Designing a nanobody against an Enterococcus N-6 DNA methylase

Target sequence: MSLEIENKTSGQFYTPYSISLLMAELTFHGQEKILQKQGWLGYYEPCCGSGSMIIAFAEVMKRNKYNYQKQLYVLCEDIDENCLLMTYIQLSLMGIDAICKVKNSLTLTEYSTWSTPVHHIYRKK

Starting nanobody: QVQLQESGGGLVQPGGSLRLSCAASGTPFWIGGAGWYRQAPGKERELVASIINGVRTKYAESVEGRFTISRDNVKNTLYLQMNSLKPEDTAMYYCRDMVMDSWGQGTQVTVSS

Modelled complex:
Amino acid sequence: MSLEIENKTSGQFYTPYSISLLMAELTFHGQEKILQKQGWLGYYEPCCGSGSMIIAFAEVMKRNKYNYQKQLYVLCEDIDENCLLMTYIQLSLMGIDAICKVKNSLTLTEYSTWSTPVHHIYRKK
Amino acid sequence: QVQLQESGGGLVQPGGSLRLSCAASGTPFWIGGAGWYRQAPGKERELVASIINGVRTKYAESVEGRFTISRDNVKNTLYLQMNSLKPEDTAMYYCRDMVMDSWGQGTQVTVSS
Repeated sequence: MSLEIENKTSGQFYTPYSISLLMAELTFHGQEKILQKQGWLGYYEPCCGSGSMIIAFAEVMKRNKYNYQKQLYVLCEDIDENCLLMTYIQLSLMGIDAICKVKNSLTLTEYSTWSTPVHHIYRKK
Repeated sequence: QVQLQESGGGLVQPGGSLRLSCAASGTPFWIGGAGWYRQAPGKERELVASIINGVRTKYAESVEGRFTISRDNVKNTLYLQMNSLKPEDTAMYYCRDMVMDSWGQGTQVTVSS
């Protein structure tokens, strides 16, 4: 759904995803030197919703010639299991290394944890 | 591994100010997520302030307008500037790297006459 929404809103100048891309560009350029120095970035989303901010950040990394599949590590949380699992599916299809938790961020109570396939493939230390 | 060390706590009079620091060794954590939590005796730990992905800040209602979270990219240090302190702010304050799920040992803040 969210991927099709992005395509269907491409003719609108103020779509939610285009705002997500702008914010992701600003965030990325503030942090690029850190990425160059350590080779990776951590990204945290405590209320991931549709996952659009995470997806936009990965896209910005790709546009700047970085490999978000190996250089981006995501932790995302949402109390809503449906939103969390939709985010999980999208991140898994993009090959993003992520841990996704259904969690109450106020109490820190964790109900479930989902790891994307890439998390198990590339996270060997 | 990320190791976190808080400092800057102490005893202060109501209305006073303190600045807490959290130094991270090894890995910068400001692109991901970092935050300050506090726990008063007999109460559950609560989020005080967070800075997410370098740009998004969030504050507990009880501290909004009085506390400011920030970071220093050069020093790899997270700060909490606490102004207009009240007795209700008395707690152990912890910093957290939310990507690595790492906690510091805590620094005590006590606000009393």

The site centers on the target's strand residues Leu41 to Glu45, with helical Thr27 and strand residue Leu108 nearby. All three CDR loops and part of the nanobody's framework touch it. Numbering runs sequentially along each chain, without an antibody scheme. Structures and binding effects here are predictions, not measurements, and may be mistaken. Each round is compared with the template, the best design so far.

What does asparagine in place of Ile31 do in CDR1? It is predicted to improve binding and joins the template. Isoleucine rests against the target's Leu41, whereas asparagine meets target Ile34 and hydrogen-bonds to the backbone of Gly42. Its amide probably helps by satisfying an exposed backbone group.

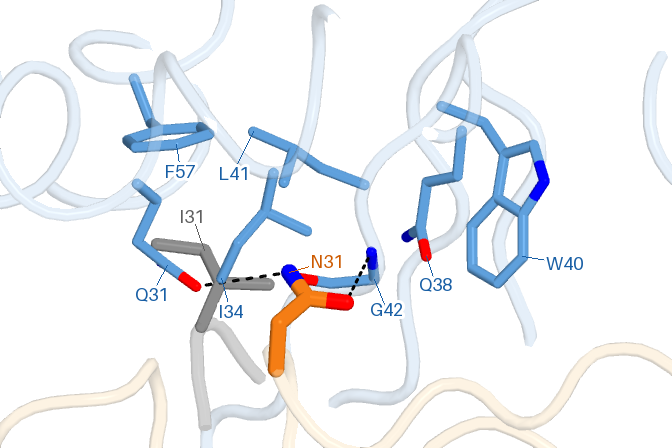
Asparagine in place of Ile31 near target Ile34, Leu41 and Gly42, with the old side chain gray, the new orange and the target blue. These views use one predicted model apiece and draw its polar contacts as dashes; the description keeps to bonds found in a majority of the models.

How does tryptophan in place of Arg96 fare in CDR3? It scores far below the template and is dropped. Arginine sits near the target's like-charged Lys103 but forms a salt bridge with Glu77. Tryptophan cannot supply that bridge, and no reliable binding position emerges, leaving the cause uncertain.

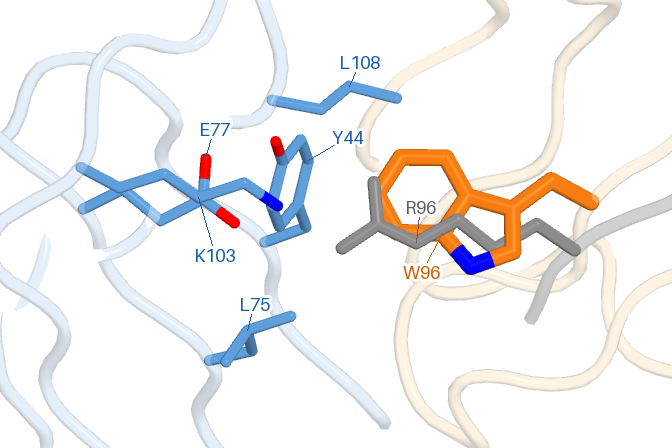
Tryptophan in place of Arg96, with target Glu77 and Lys103.

What about isoleucine in place of Thr27, in CDR1? This is expected to hurt, so threonine stays. Both touch the target's Trp40, and isoleucine also reaches Gln38. These contacts do not explain the loss.

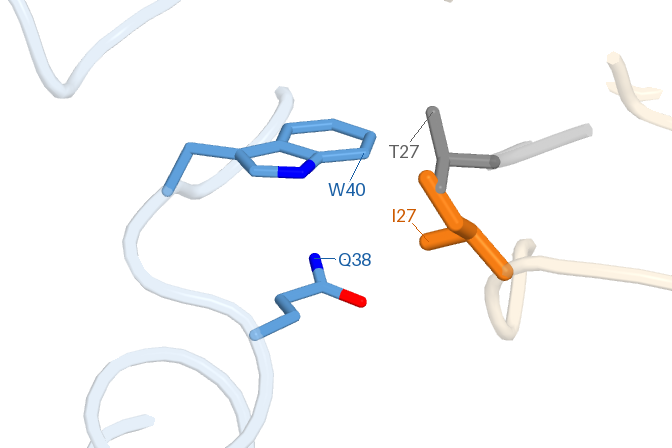
Isoleucine in place of Thr27, with target Gln38 and Trp40.

Does isoleucine in place of Phe29 matter? It is predicted to be harmless, with no gain, and the template stands. Isoleucine preserves this CDR1 contact with the target's Trp40 and adds Gly42, so an aromatic ring seems unnecessary.

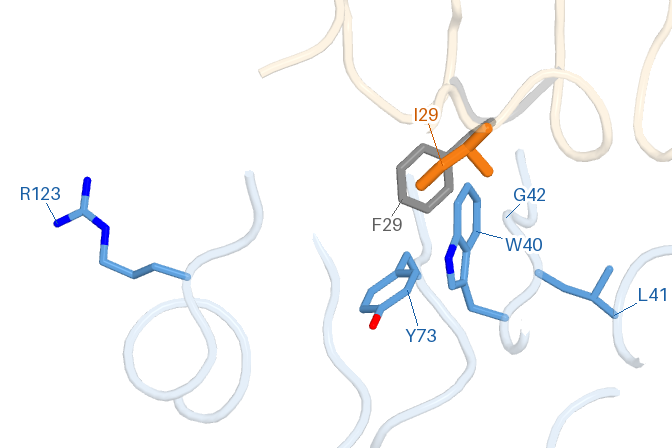
Isoleucine in place of Phe29, with target Trp40 and Gly42.

What happens with leucine in place of both Ile52 and Arg96? The pair is predicted to impair binding and is discarded. In CDR2, Leu52 keeps contact with the target's Tyr44 and adds Pro46. Leu96 gives up the bridge to target Glu77 without finding a stable partner, and framework Trp103 leaves target Leu108. The lost bridge is a plausible cause, though neither mutation is tested alone.

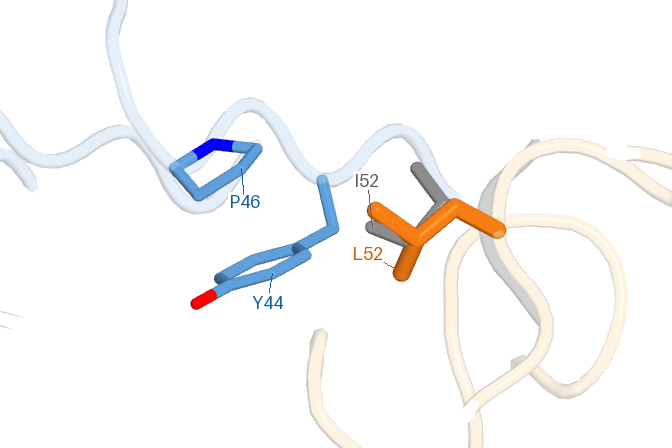
Leucine in place of Ile52, with target Tyr44 and Pro46.

Is there room for isoleucine in place of Gly32? The result scores level with the template, which is retained. This CDR1 glycine only grazes the target's Gly42, Tyr43 and Tyr44. Isoleucine settles against Gly42 and the nanobody shifts, apparently accommodating the bulk without benefit.

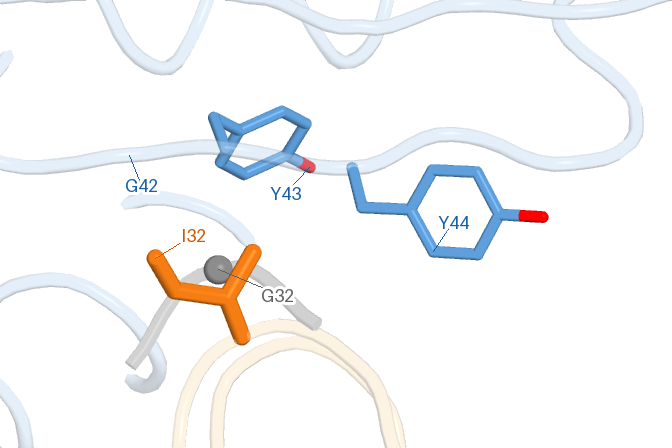
Isoleucine in place of Gly32, with target Gly42, Tyr43 and Tyr44.

What comes of threonine in place of Pro28 and phenylalanine in place of Val99? Together they are expected to help, and both are adopted. In CDR1, Thr28 just brushes the target's Trp40, where proline has no lasting contact. In CDR3, Phe99 keeps valine's contacts with target Gly42 and Tyr73 and extends to Tyr43, Val74 and Leu75. Covering this largely hydrophobic patch may explain the gain, but the two effects are not separated.

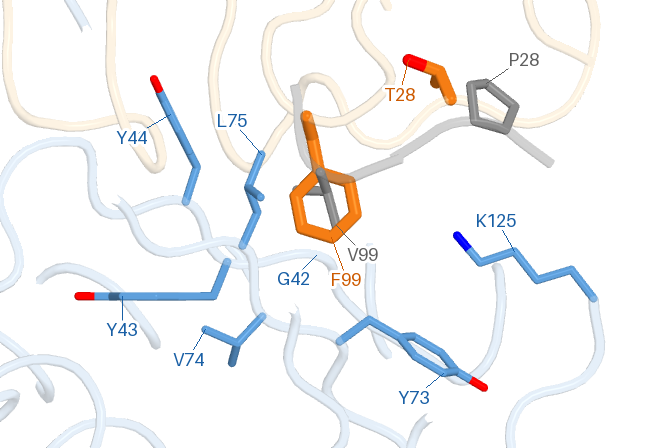
Phenylalanine in place of Val99 and threonine in place of Pro28, with target Tyr43, Tyr73, Val74 and Leu75.

How about leucine in place of Arg56, with lysine in place of Met100? This is predicted to be very harmful, and neither is kept. In CDR2, Arg56 forms a salt bridge with the target's Glu45, while leucine merely skims target Met23. CDR3 position 100 has no consistent contact either way, making the broken charge pair the likelier cause.

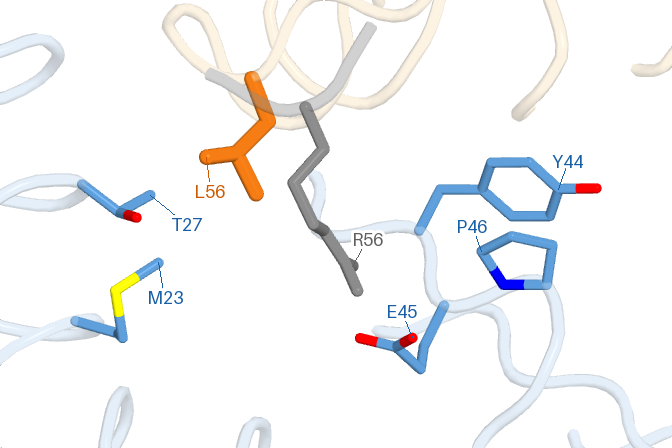
Leucine in place of Arg56, with target Met23 and Glu45.

What follows from isoleucine in place of Val55 and Thr57, plus asparagine in place of Lys58? This CDR2 trio scores above the template and replaces it. Valine hardly reaches the target's Thr27, but the longer Ile55 lies against both Leu26 and Thr27. Positions 57 and 58 still make no sustained contact. Better packing on the helix may outweigh the loss of Phe29's contact with target Trp40 and Asn31's backbone hydrogen bond to target Gln31, though no single mutation can be credited.

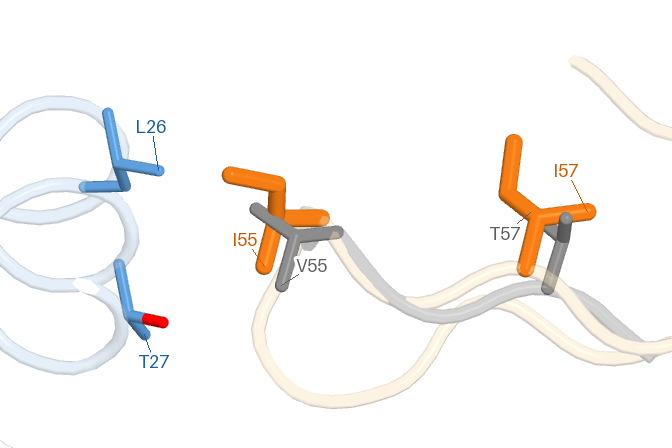
Isoleucine in place of Val55 and Thr57, with target Leu26 and Thr27.

And isoleucine in place of Asn53, also in CDR2? It is expected to hurt badly and is rejected. Asparagine touches the target's Tyr43 and makes hydrogen bonds involving backbone with Gln31 and Tyr44. Isoleucine contacts target Thr27, Gln31, Tyr43 and Phe57 but loses those bonds. Neither this packing nor new CDR1 contacts, including a backbone bond from Gly32 to target Tyr44, appears to compensate.

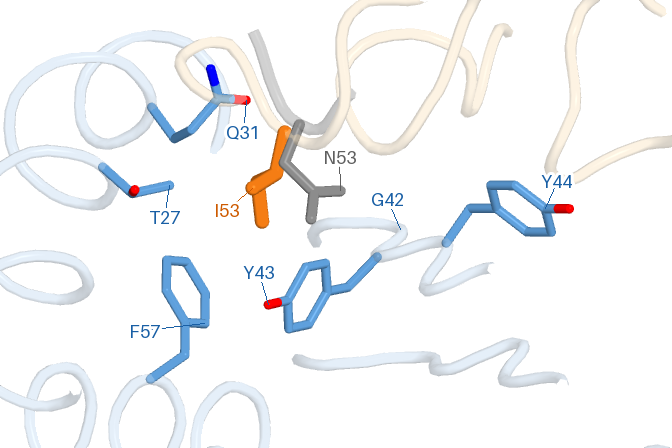
Isoleucine in place of Asn53, with target Gln31, Tyr43, Tyr44 and Phe57.

What is the effect of serine in place of Trp30, in CDR1? Predicted binding is about unchanged, so tryptophan remains. Serine gives up the contact with the target's Ile34, but the nanobody's Asn31 picks it up, perhaps offsetting the loss.

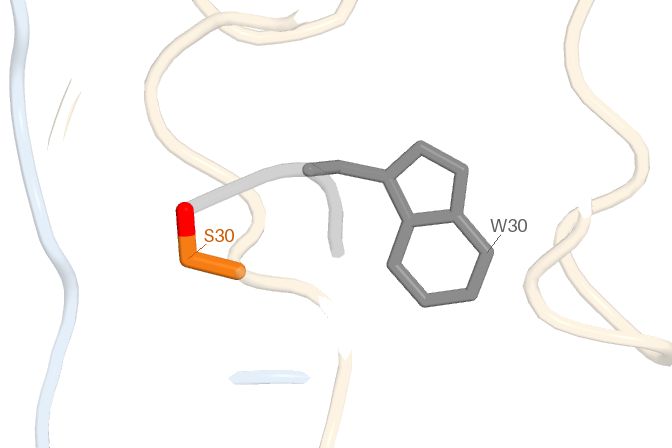
Serine in place of Trp30, with the old binder overlaid on the new pose and no target residue near enough to draw.

How do aspartate in place of Gly54 and phenylalanine in place of Ile55 perform? They score below the template and are set aside. Phe55 still contacts the target's Leu26 and Thr27, while Asp54 loses glycine's faint touch on target Gln31. Neighboring Asn53 gains target Thr27 but loses Tyr43 and its hydrogen bonds to Gln31 and Tyr44. Either mutation could be disturbing that anchor.

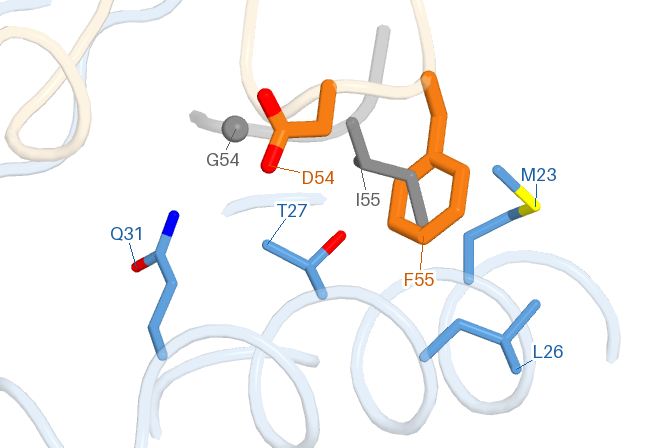
Phenylalanine in place of Ile55 and aspartate in place of Gly54, with target Leu26, Thr27 and Gln31.

What of leucine in place of Ile55? It is predicted to be neutral, and isoleucine stays. Leucine holds the target's Leu26 but not Thr27, suggesting that either aliphatic shape serves against this helix.

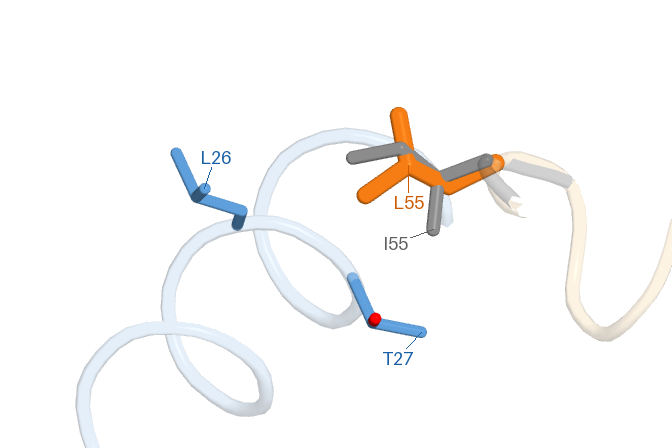
Leucine in place of Ile55, with target Leu26 and Thr27.

Where do aspartate in place of Gly32 and alanine in place of Ile52 lead? They are predicted to impair binding greatly and are not retained. Asp32 presses on the target's Gly42, where glycine makes only light contact, and Ala52 scarcely reaches Tyr44, which isoleucine packs against. The framework gains contacts with target Leu106 and Leu108, but nanobody Asn53, Ile55 and Phe99 lose hold of target Gln31, Leu26 and Tyr43 respectively. Since isoleucine is tolerated at 32, aspartate's charge or the lost bulk at 52 seems likelier than simple crowding.

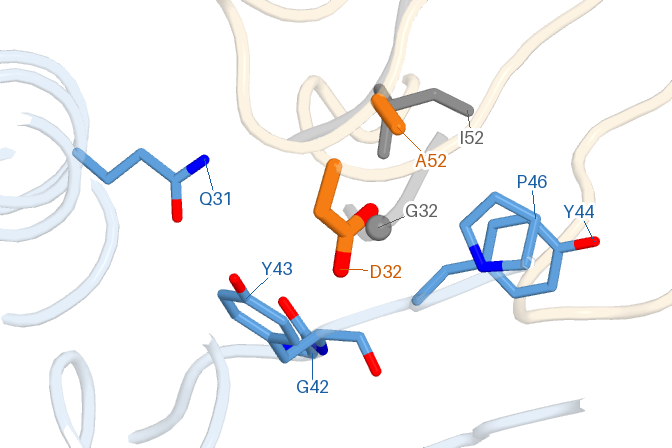
Aspartate in place of Gly32 and alanine in place of Ile52, with target Gly42, Tyr44 and Pro46.

Does isoleucine in place of Met98 make a difference in CDR3? It scores about the same, leaving the template intact. Both hydrophobic side chains lie against the target's Tyr44. Framework Tyr37 and Leu47 gain target Leu108 and Leu106, possibly balancing Asn53's lost hydrogen bond to target Gln31.

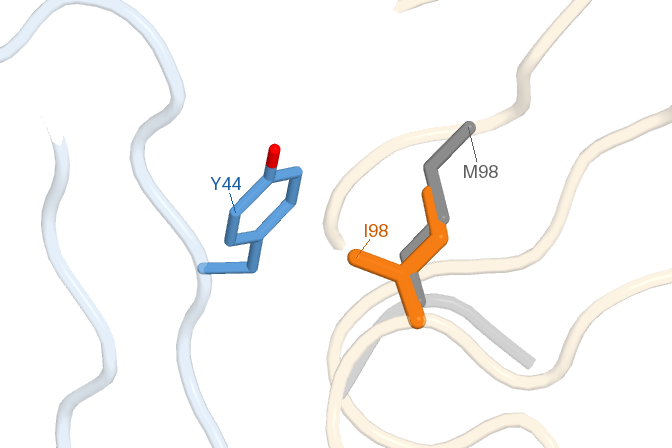
Isoleucine in place of Met98, with target Tyr44.

What does tryptophan in place of Arg96 do on the present template? It is predicted to improve binding and is kept. Arginine now touches the target's Leu108 and sits near Lys103 without bridging to Glu77. Tryptophan removes the like-charge pairing and packs against target Tyr44 and Leu75. Nanobody Met98 gains target Gly42 and Tyr43, and Tyr37 gains Leu108, while Phe99 releases Tyr43, Val74 and Leu75. The reversal from round two may arise because there is no longer a salt bridge to sacrifice.

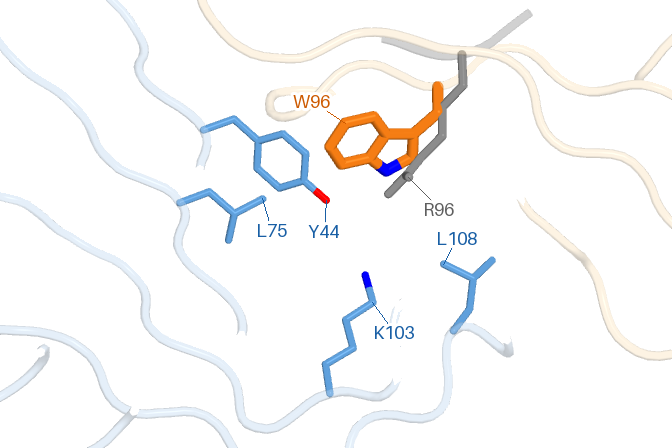
Tryptophan in place of Arg96, with target Tyr44, Leu75, Lys103 and Leu108.

The best design carries Thr28, Asn31, Ile55, Ile57, Asn58, Trp96 and Phe99. It scores far above the start, with a confidently predicted interface.

Final nanobody: QVQLQESGGGLVQPGGSLRLSCAASGTTFWNGGAGWYRQAPGKERELVASIINGIRINYAESVEGRFTISRDNVKNTLYLQMNSLKPEDTAMYYCWDMFMDSWGQGTQVTVSS

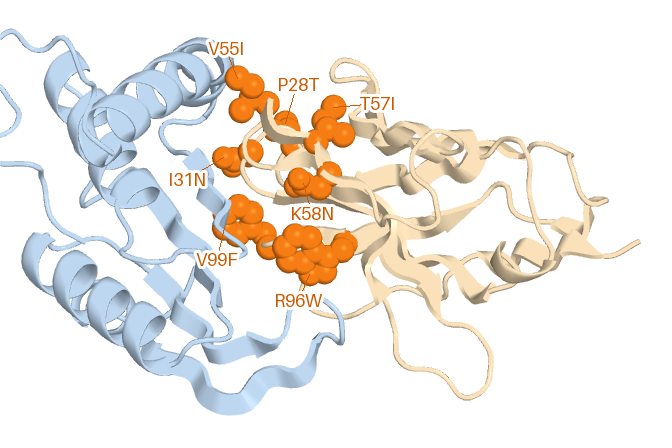
The whole final complex, with the target pale blue, the nanobody pale orange and side chains that differ from the start as orange spheres.

For this target, the predictions favor polar anchors surrounded by hydrophobic packing. The nanobody's Asn31 and Asn53 bond to the target backbone at Gly42 and Tyr44, and its Arg56 pairs with target Glu45. Aliphatic side chains suit position 52, against target Tyr44 and Pro46, and position 55, against the helix at Leu26. In CDR3, large hydrophobic residues at 96, 98 and 99 cover target Tyr44, Tyr73 and Leu75, while framework Tyr37 and Trp103 cover target Leu108. Nanobody positions 29 and 30 appear more forgiving.

The predictions argue against isoleucine at nanobody positions 27 or 53 and, less cleanly because mutations came in pairs, against removing Arg56, shrinking Ile52 or putting aspartate at 32 or 54. Position 96 depends on context, with tryptophan favored only in the template where arginine has already lost its acidic partner.